# Nanobody design against the XVIPCD domain-containing protein

The target is the XVIPCD domain-containing protein of Xanthomonas campestris pv. translucens.

Target sequence: MHQQCVAGTQALDRQLGRSPDAASACMAASLTDLAARSGLERVDRVLLSEGGRNAQAGERVFVVQGDPKDPDHRWAQMPTDEAVHTPVAQSFERLAEFDQQQALAQTQQAAMQQEVQQQAQRQGAV

Starting nanobody, numbered sequentially along the chain: DVQLVESGGGLVQPGGSLRLSCAASGDLLDLNAVGWYRQAPGKQRELVATITNFGFPNYADSVKGRFTISRDNAKNTVYLQMNSLRPEDTAVYYCNAELRGGGSPRVDYWGQGTLVTVSS

Predicted complex (target, then binder):
Amino acid sequence: MHQQCVAGTQALDRQLGRSPDAASACMAASLTDLAARSGLERVDRVLLSEGGRNAQAGERVFVVQGDPKDPDHRWAQMPTDEAVHTPVAQSFERLAEFDQQQALAQTQQAAMQQEVQQQAQRQGAV
Amino acid sequence: DVQLVESGGGLVQPGGSLRLSCAASGDLLDLNAVGWYRQAPGKQRELVATITNFGFPNYADSVKGRFTISRDNAKNTVYLQMNSLRPEDTAVYYCNAELRGGGSPRVDYWGQGTLVTVSS
Repeated sequence: MHQQCVAGTQALDRQLGRSPDAASACMAASLTDLAARSGLERVDRVLLSEGGRNAQAGERVFVVQGDPKDPDHRWAQMPTDEAVHTPVAQSFERLAEFDQQQALAQTQQAAMQQEVQQQAQRQGAV
Repeated sequence: DVQLVESGGGLVQPGGSLRLSCAASGDLLDLNAVGWYRQAPGKQRELVATITNFGFPNYADSVKGRFTISRDNAKNTVYLQMNSLRPEDTAVYYCNAELRGGGSPRVDYWGQGTLVTVSS
């Protein structure tokens, strides 16, 4: 996930004529956390929002799973300003806490299912 | 929920032009795609054109080169410019919005439809 967000951010920097910098590193980490929390399995593209006649381009940043030209792509977004200003360490701390919470929830569900099955066996062993 | 309101349908002669509009509630950038489907009497609803939240258009083969889809993000409106209209383009045209963010199931929103009649 993180390497895909780094690659996507580097491609975005090249498209914009930018050199990679600290904002790029912050964005890649923020987008890794976003993609994981949003249930994406991979990140194929990193894109900025389009501008309109009365709106500025780039107010939001997107992570995309699939082809952006395909209406069935999966995606998540966050404010660009937040993505580039959230410290890298903070993004990875938040991601690690999310992963730990998911692992704990899986363990608790398995334990509850085992307890329910054990009680059913006791009731049936008369 | 997303509400979609179509306008611009009517009666036009073969070779003529119409422009359909679809005004959406909410932000077009939060939708995977907005576009147009059509349904003629006794036929299944078919895709005409879509534009993704990233601005990429898609067209059915039957309308390529004649129809152009575009959007105005400030007005939350999608347009279908229909040129060189033919009698077989006669149908009710429906605006559709597709949402499939993150790991969520696909959701479709539909407008009420606008009638396009191409006749001499």

All structures here are computed models of target and binder, and the binding outcomes are predictions drawn from them rather than measurements.

## CDR1 and CDR2 along the target's loops

The first variant is L29F+D108N. The binder's Leu29, in CDR1, grazes target Glu50, Phe62 and Trp75, while Asp108, in CDR3, has no lasting contact. The pair is predicted to be harmful, so the starting design remains the running best. Phe29 rests against target Glu50 and Phe62, and Asn108 still has no partner. These contacts do not explain the decline.

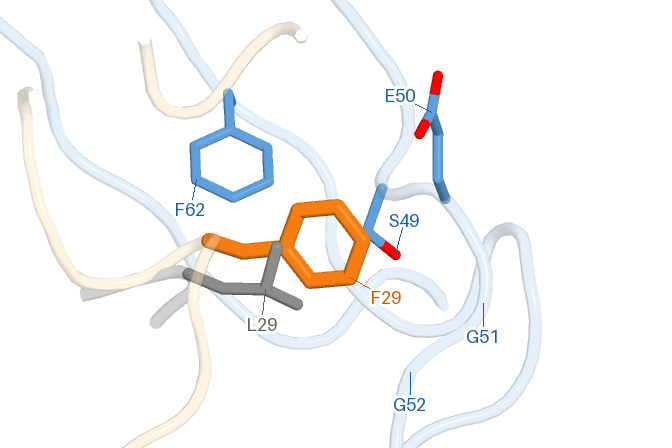
L29F is shown near target Glu50 and Phe62, with the old side chain in gray, the new one in orange and target residues in blue. Only one of the repeated predictions is pictured each time, with dashes for its possible hydrogen bonds; some don't hold up in repeat predictions, and the text doesn't count them.

T52Y+G103H changes two hydrogen-bonding positions. Thr52 in CDR2 bonds to the backbone of target Pro68 and lies against Lys69 and Pro71, while Gly103 in CDR3 bonds backbone to backbone with target Ser38. This variant is predicted to be very harmful and is dropped. It cannot be placed reliably on the target, so its contacts are unknown. Tyrosine may be too large for threonine's place, but neither mutation is tested alone.

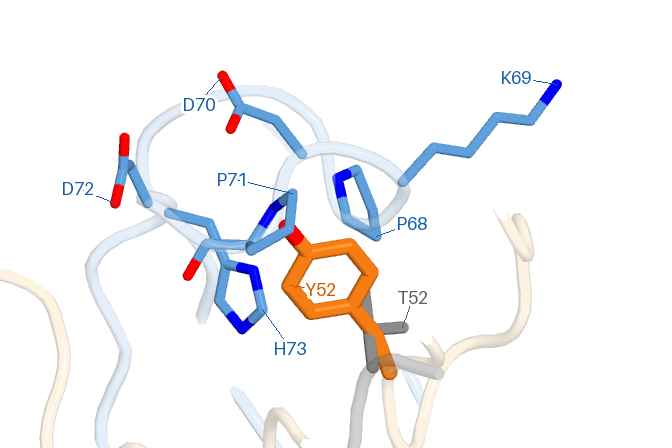
T52Y is laid onto the earlier design's pose beside target Pro68 through His73.

Next comes N32I+G102H. Asn32 in CDR1 hydrogen-bonds to target Trp75 and to the backbone of Pro71 and His73. Gly102 in CDR3 uses its backbone to bond to target Arg74 and the Trp75 backbone. The change is predicted to be severely harmful and is discarded. Again, no dependable model of the complex emerges. Isoleucine cannot make asparagine's side-chain hydrogen bonds, and histidine may crowd a close backbone approach, so either could be responsible.

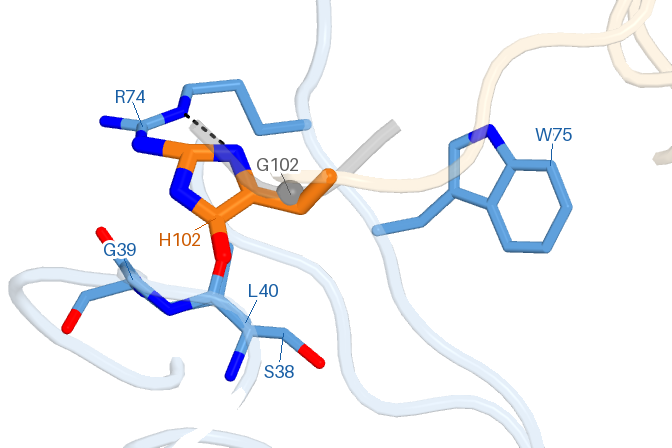
G102H appears with target Ser38, Gly39, Leu40, Arg74 and Trp75.

## Charged and aromatic contacts

E98R+R100M alters two charges in CDR3. The binder's Glu98 touches target Pro71 but sits near Asp72, which is also negative. Its Arg100 lies against another positive residue, target Arg74. The pair is predicted to be helpful and becomes the running best.

Arg98 keeps the contact with target Pro71 and forms a salt bridge to Asp72, while binder Arg106 loses its own bridge to that residue. Met100 fits against target Asp72 and Arg74, and binder Asn58 gains contact with Pro71. Relief of two like-charge repulsions is the likely benefit, although the share of each mutation is unknown.

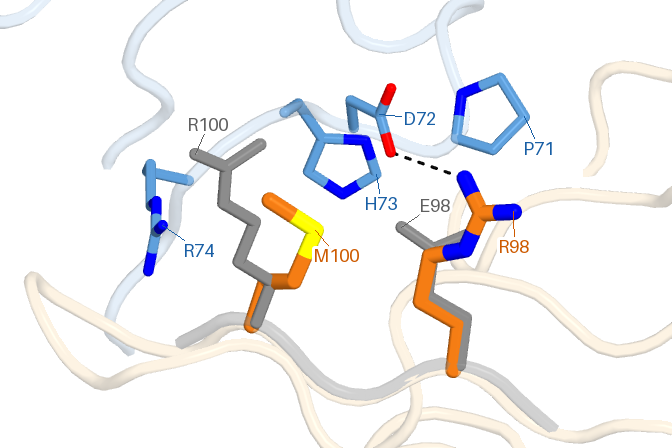
E98R+R100M is drawn beside target Pro71, Asp72, His73 and Arg74.

In L31M+F56W, the residues replaced are Leu31 in CDR1, which brushes target Trp75, and Phe56 in CDR2, which covers target Pro68 and Lys69. The variant is predicted to be harmless but brings no gain, and it is not kept. Trp56 covers the same two residues, Met31 makes no persistent contact, and binder Asn32 loses its bond to the target's Pro71 backbone. The larger ring apparently finds little more to touch.

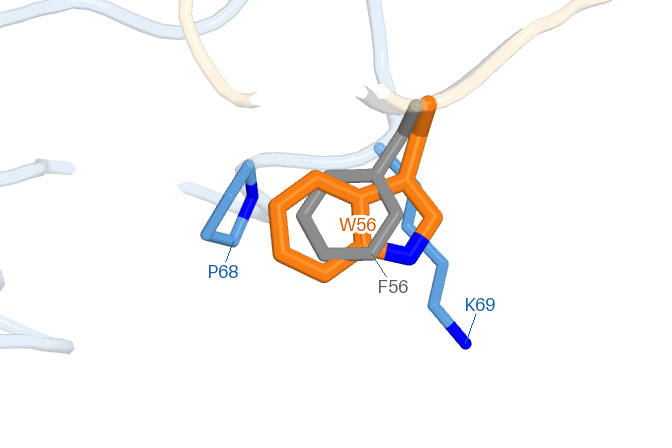
F56W is shown with target Pro68 and Lys69.

D27I+G102S replaces Asp27 in CDR1, which forms a salt bridge with target Arg60, and Gly102, with its backbone bonds to target Arg74 and Trp75. Together they are predicted to be very harmful, and the running best stands. Ile27 has no stable partner. Ser102 bonds to the target's Trp75 backbone and touches Ser38, but the Arg74 bond disappears, as do all the target hydrogen bonds of binder Asn32. A side chain at 102 may displace the neighboring loops, which would also fit the G102H variant, though the lost salt bridge could matter too.

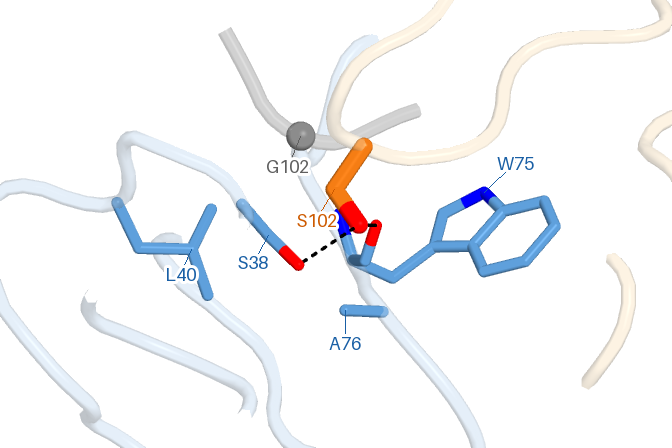
G102S appears among target Ser38, Leu40, Trp75 and Ala76.

L29F+D30E changes adjacent CDR1 residues. In the running best, Leu29 skims target Ser49 through Gly52 and Phe62, while Asp30 pairs with target Arg60 and hydrogen-bonds to Gln77. Predicted to be harmless, the variant leaves the running best unchanged. Phe29 only grazes target Glu50, Phe62 and Trp75, and Glu30 has just faint contact with Trp75 and Gln77. Since phenylalanine is tolerated here, the first variant's decline may reflect D108N or the different surrounding sequence.

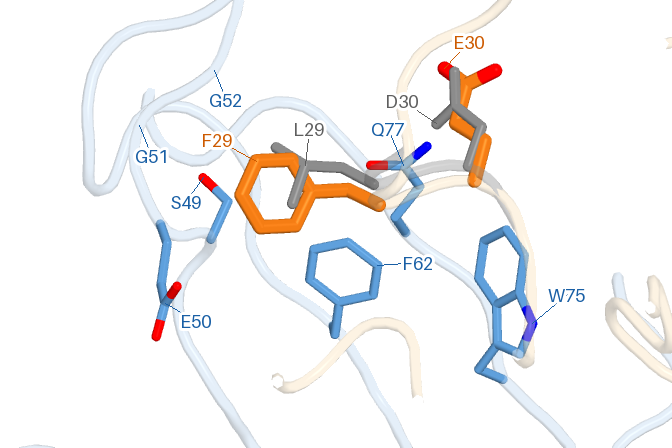
L29F+D30E is drawn with target Ser49 through Gly52, Phe62, Trp75 and Gln77.

F54N is a single mutation in CDR2, where Phe54 nestles among target Leu47, Phe62, Val64, Pro68 and His73. It is predicted to be highly harmful and is rejected. Asn54 still touches target Leu47 and Pro68 and hydrogen-bonds to His73, but no longer reaches Phe62 or Val64. Binder Thr52 and Asn58 also lose contact with target Pro71. This mostly hydrophobic patch probably needs a large nonpolar side chain, whose burial a new hydrogen bond does not replace.

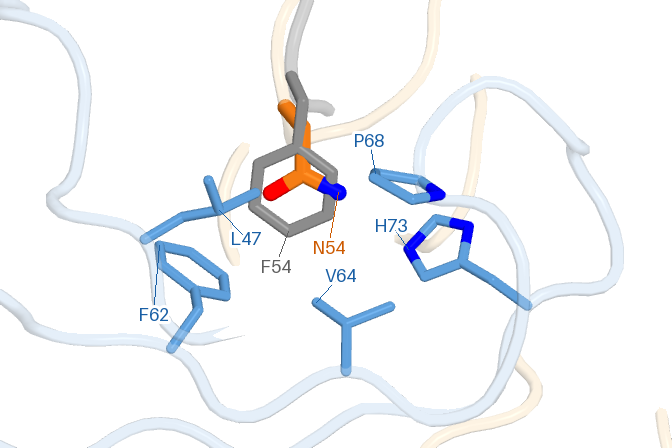
F54N is shown amid target Leu47, Phe62, Val64, Pro68 and His73.

## Around target Trp75, Glu50 and Pro71

G101P replaces a CDR3 glycine in only light contact with target Arg74 and Trp75. The mutation is predicted to be helpful and joins E98R+R100M in the running best. Pro101 now lies against target Trp75. Proline rings often sit well on aromatic side chains, and proline also restricts the backbone, so both added contact and a stiffer loop may contribute.

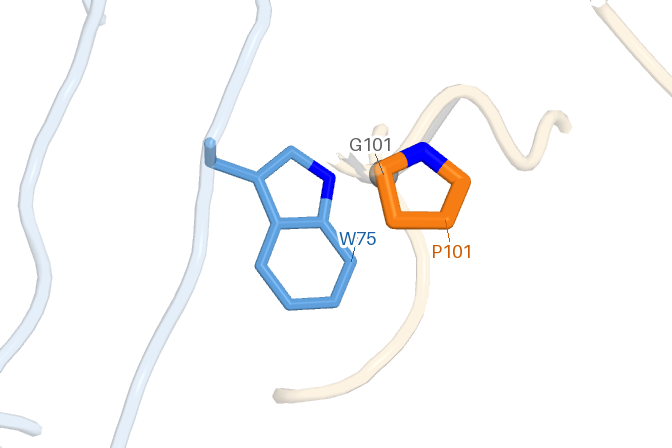
G101P appears next to target Trp75.

D30E+L99R lengthens binder Asp30, a salt-bridge partner of target Arg60, and replaces Leu99 in CDR3, which just reaches target Trp75. The predicted effect is neutral, and neither mutation is retained. Glu30 keeps the bridge, leans on target Trp75 and hydrogen-bonds to Gln77, while Arg99 stays peripheral. Extra contacts in a model need not improve predicted binding.

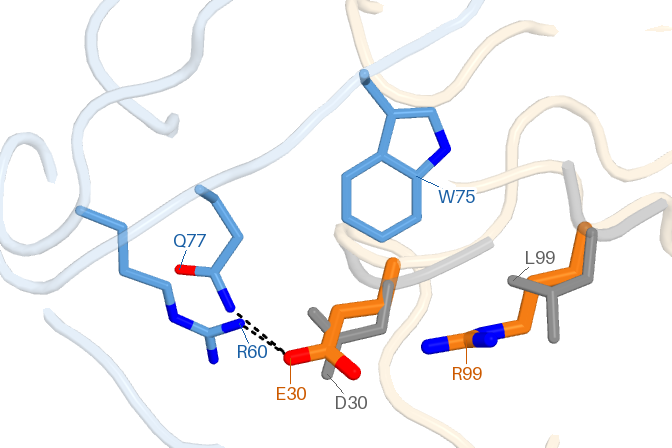
D30E+L99R is drawn with target Arg60, Trp75 and Gln77.

L29Q+N53Q puts glutamine into both CDR1 and CDR2. Leu29 sits loosely by target Ser49, Glu50, Arg60 and Phe62, and binder Asn53 hydrogen-bonds to target His73. This combination is predicted to be helpful, and both mutations enter the running best. Gln29 lies along target Glu50 and hydrogen-bonds to its backbone. Gln53 keeps the His73 bond and reaches target Trp75, while binder Asn32 settles against His73. An amide at 29 may suit this polar loop better than leucine, but this variant cannot separate the two mutations.

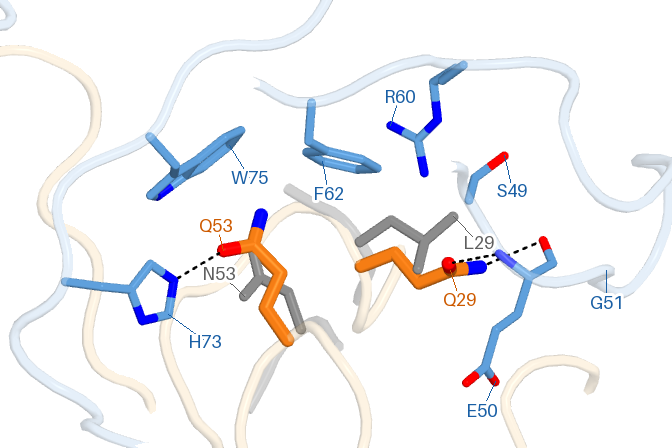
L29Q+N53Q is shown with target residues including Glu50, Phe62, His73 and Trp75.

A33W+T50S changes two neighbors of target Pro71. Ala33 in CDR1 rests on it, and Thr50 in CDR2 scarcely reaches it. The variant is predicted to be harmful and is set aside. Trp33 still touches Pro71, but Ser50 has no regular contact. Binder Thr52 loses its contact with Pro71, and binder Asn58 its bond to the target's Lys69 backbone. The bulky indole plausibly pushes CDR2 away from this loop, although T50S may contribute.

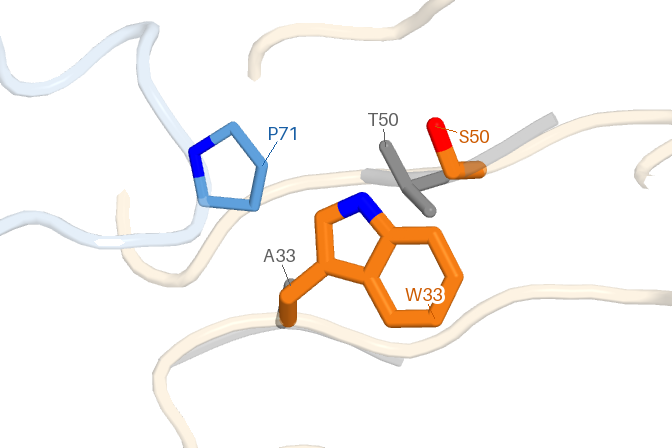
A33W+T50S appears beside target Pro71.

## Along target His73 and Arg74

Q29L+M100L replaces binder Gln29, bonded to the target's Glu50 backbone, and Met100, which lies against target Asp72 and Arg74. The prediction is that the pair is harmful, so it is not adopted. Leu100 keeps methionine's partners, whereas Leu29 merely brushes target Glu50 and Phe62. New contacts from binder Gln53 to target His73 and Trp75, and from framework Asn73 to the target's Gly51 backbone, do not compensate. Loss of the Gln29 bond is a likely cause, though leucine at 100 may also fit less well.

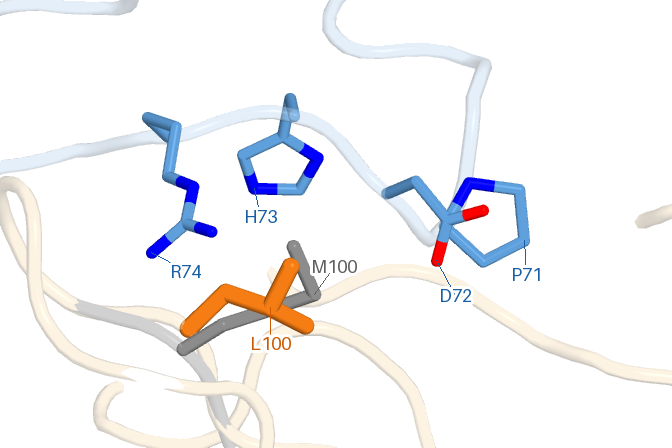
M100L is drawn with target Pro71 through Arg74.

In L31W+S104Q, the outgoing Leu31 lightly touches target Trp75, and Ser104 in CDR3 bonds through its backbone to target Arg74. The variant is predicted to be harmless, with no advantage to carry forward. Trp31 remains marginal and Gln104 keeps the backbone bond. Binder Gln53 adds contacts with target His73 and Trp75, while Gly102 loses its bond to target Arg74. Neither mutated position seems to rely much on its side chain.

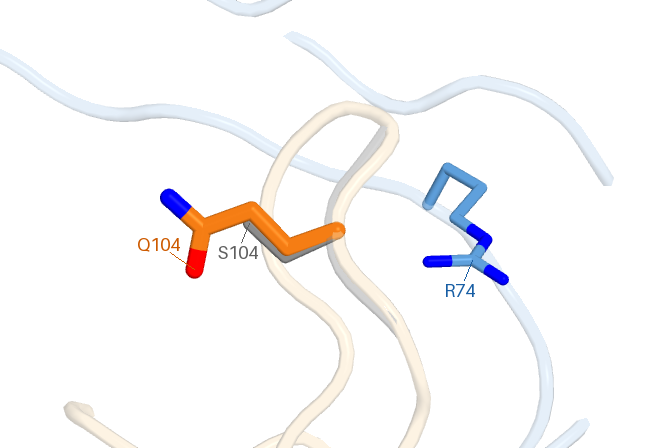
S104Q is shown next to target Arg74.

D30V+M100Y replaces Asp30, the binder residue paired with target Arg60, and Met100, which contacts target Asp72 and Arg74. Predicted binding is essentially unchanged, and so is the running best. Val30 leans on target Trp75, and Tyr100 retains methionine's partners. The backbones of binder Tyr100 and Pro101 now bond to Arg74 in place of Gly102, and binder Arg98 loses contact with target Pro71. Gains and losses may cancel, and the Asp30 salt bridge appears dispensable in this setting.

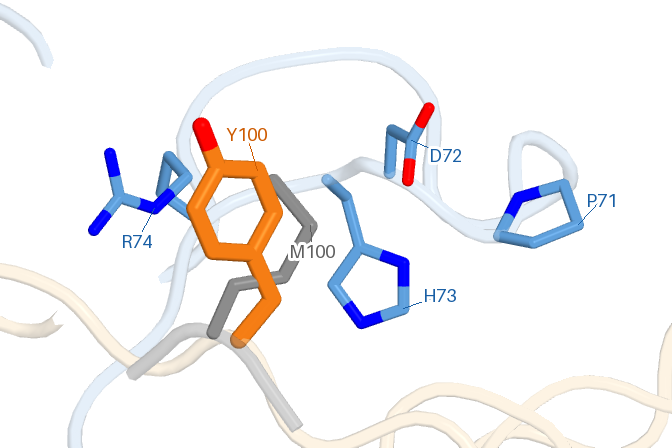
M100Y appears alongside target Pro71, Asp72, His73 and Arg74.

G103N+S104D alters two CDR3 residues that bond through their backbones, Gly103 to target Ser38 and Ser104 to target Arg74. The pair is predicted to be harmless and does not displace the running best. Both bonds survive and Asn103 touches target Gly39, although binder Gly102 loses its Arg74 bond. Backbone contacts probably allow some freedom of side chain here. Glycine thus seems unnecessary at 103, which hints at T52Y as the earlier problem without clearing histidine.

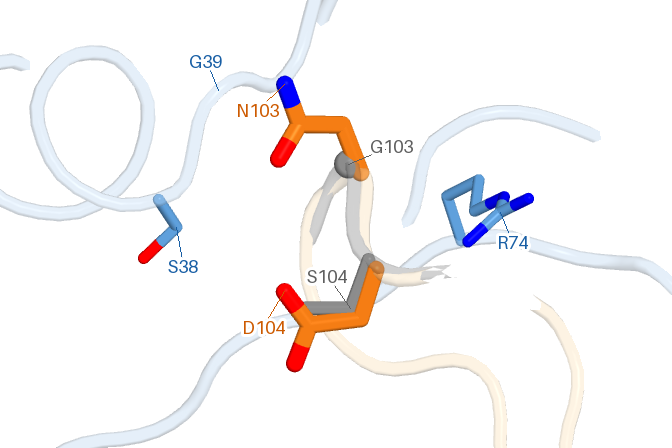
G103N+S104D is drawn with target Ser38, Gly39 and Arg74.

Q53N shortens binder Gln53, which hydrogen-bonds to target His73 and touches Trp75. This reversion is predicted to be harmless, and the running best keeps Gln53. Asn53 holds the His73 bond but loses Trp75, and binder Asn32 no longer rests against target His73. Because undoing N53Q alone changes so little, the gain from L29Q+N53Q probably comes mainly from Gln29.

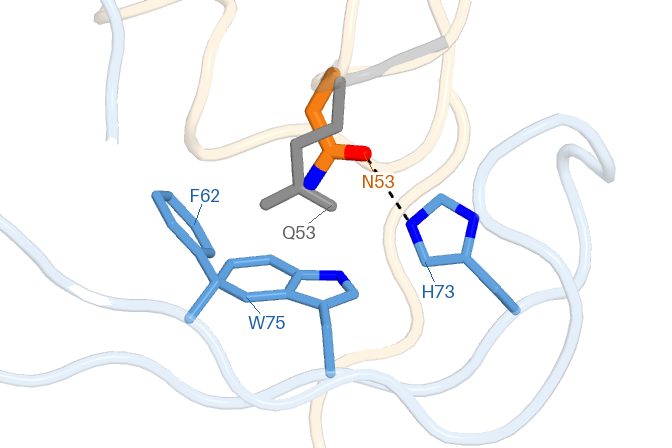
Q53N is shown with target Phe62, His73 and Trp75.

## The whole interface

The best design overall carries L29Q+N53Q+E98R+R100M+G101P. It is predicted to bind far better than the starting nanobody, and its interface is modeled with confidence.

Final sequence: DVQLVESGGGLVQPGGSLRLSCAASGDLQDLNAVGWYRQAPGKQRELVATITQFGFPNYADSVKGRFTISRDNAKNTVYLQMNSLRPEDTAVYYCNARLMPGGSPRVDYWGQGTLVTVSS

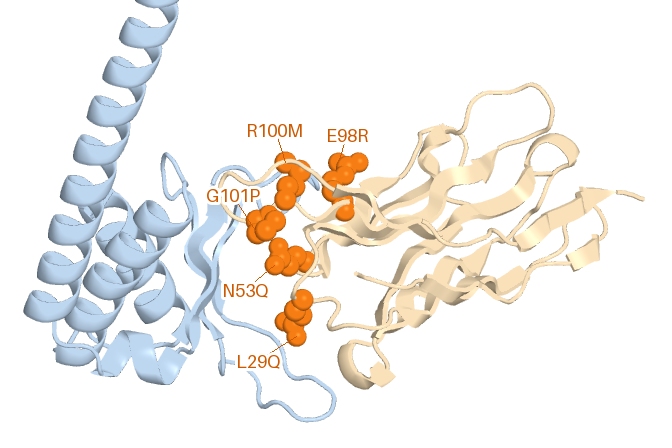
The whole final complex is shown with the target in pale blue, the binder in pale orange and the side chains that differ from the start as orange spheres.

The predictions favor a binder that follows the target from Pro68 to Trp75 and covers the adjacent Leu47, Phe62 and Val64 with a large hydrophobic side chain, here Phe54. In CDR3, they favor positive Arg98 opposite target Asp72 together with an uncharged residue at 100 beside target Arg74, and proline at 101 against target Trp75. In CDR1, glutamine at 29 appears to help by bonding to the target's Glu50 backbone.

Paired mutations suggest, less firmly, keeping the binder's acidic Asp27, its compact hydrogen-bonding Asn32 and Thr52, and its small Ala33 and Gly102. Binder positions 30, 31, 53, 56, 99, 103 and 104 each accept at least one alternative with little predicted change. The changes to avoid, on these predictions, are like charges facing target Asp72 and Arg74, a small polar residue at binder position 54, and added bulk where the binder lies close to target Pro71 or the Trp75 backbone.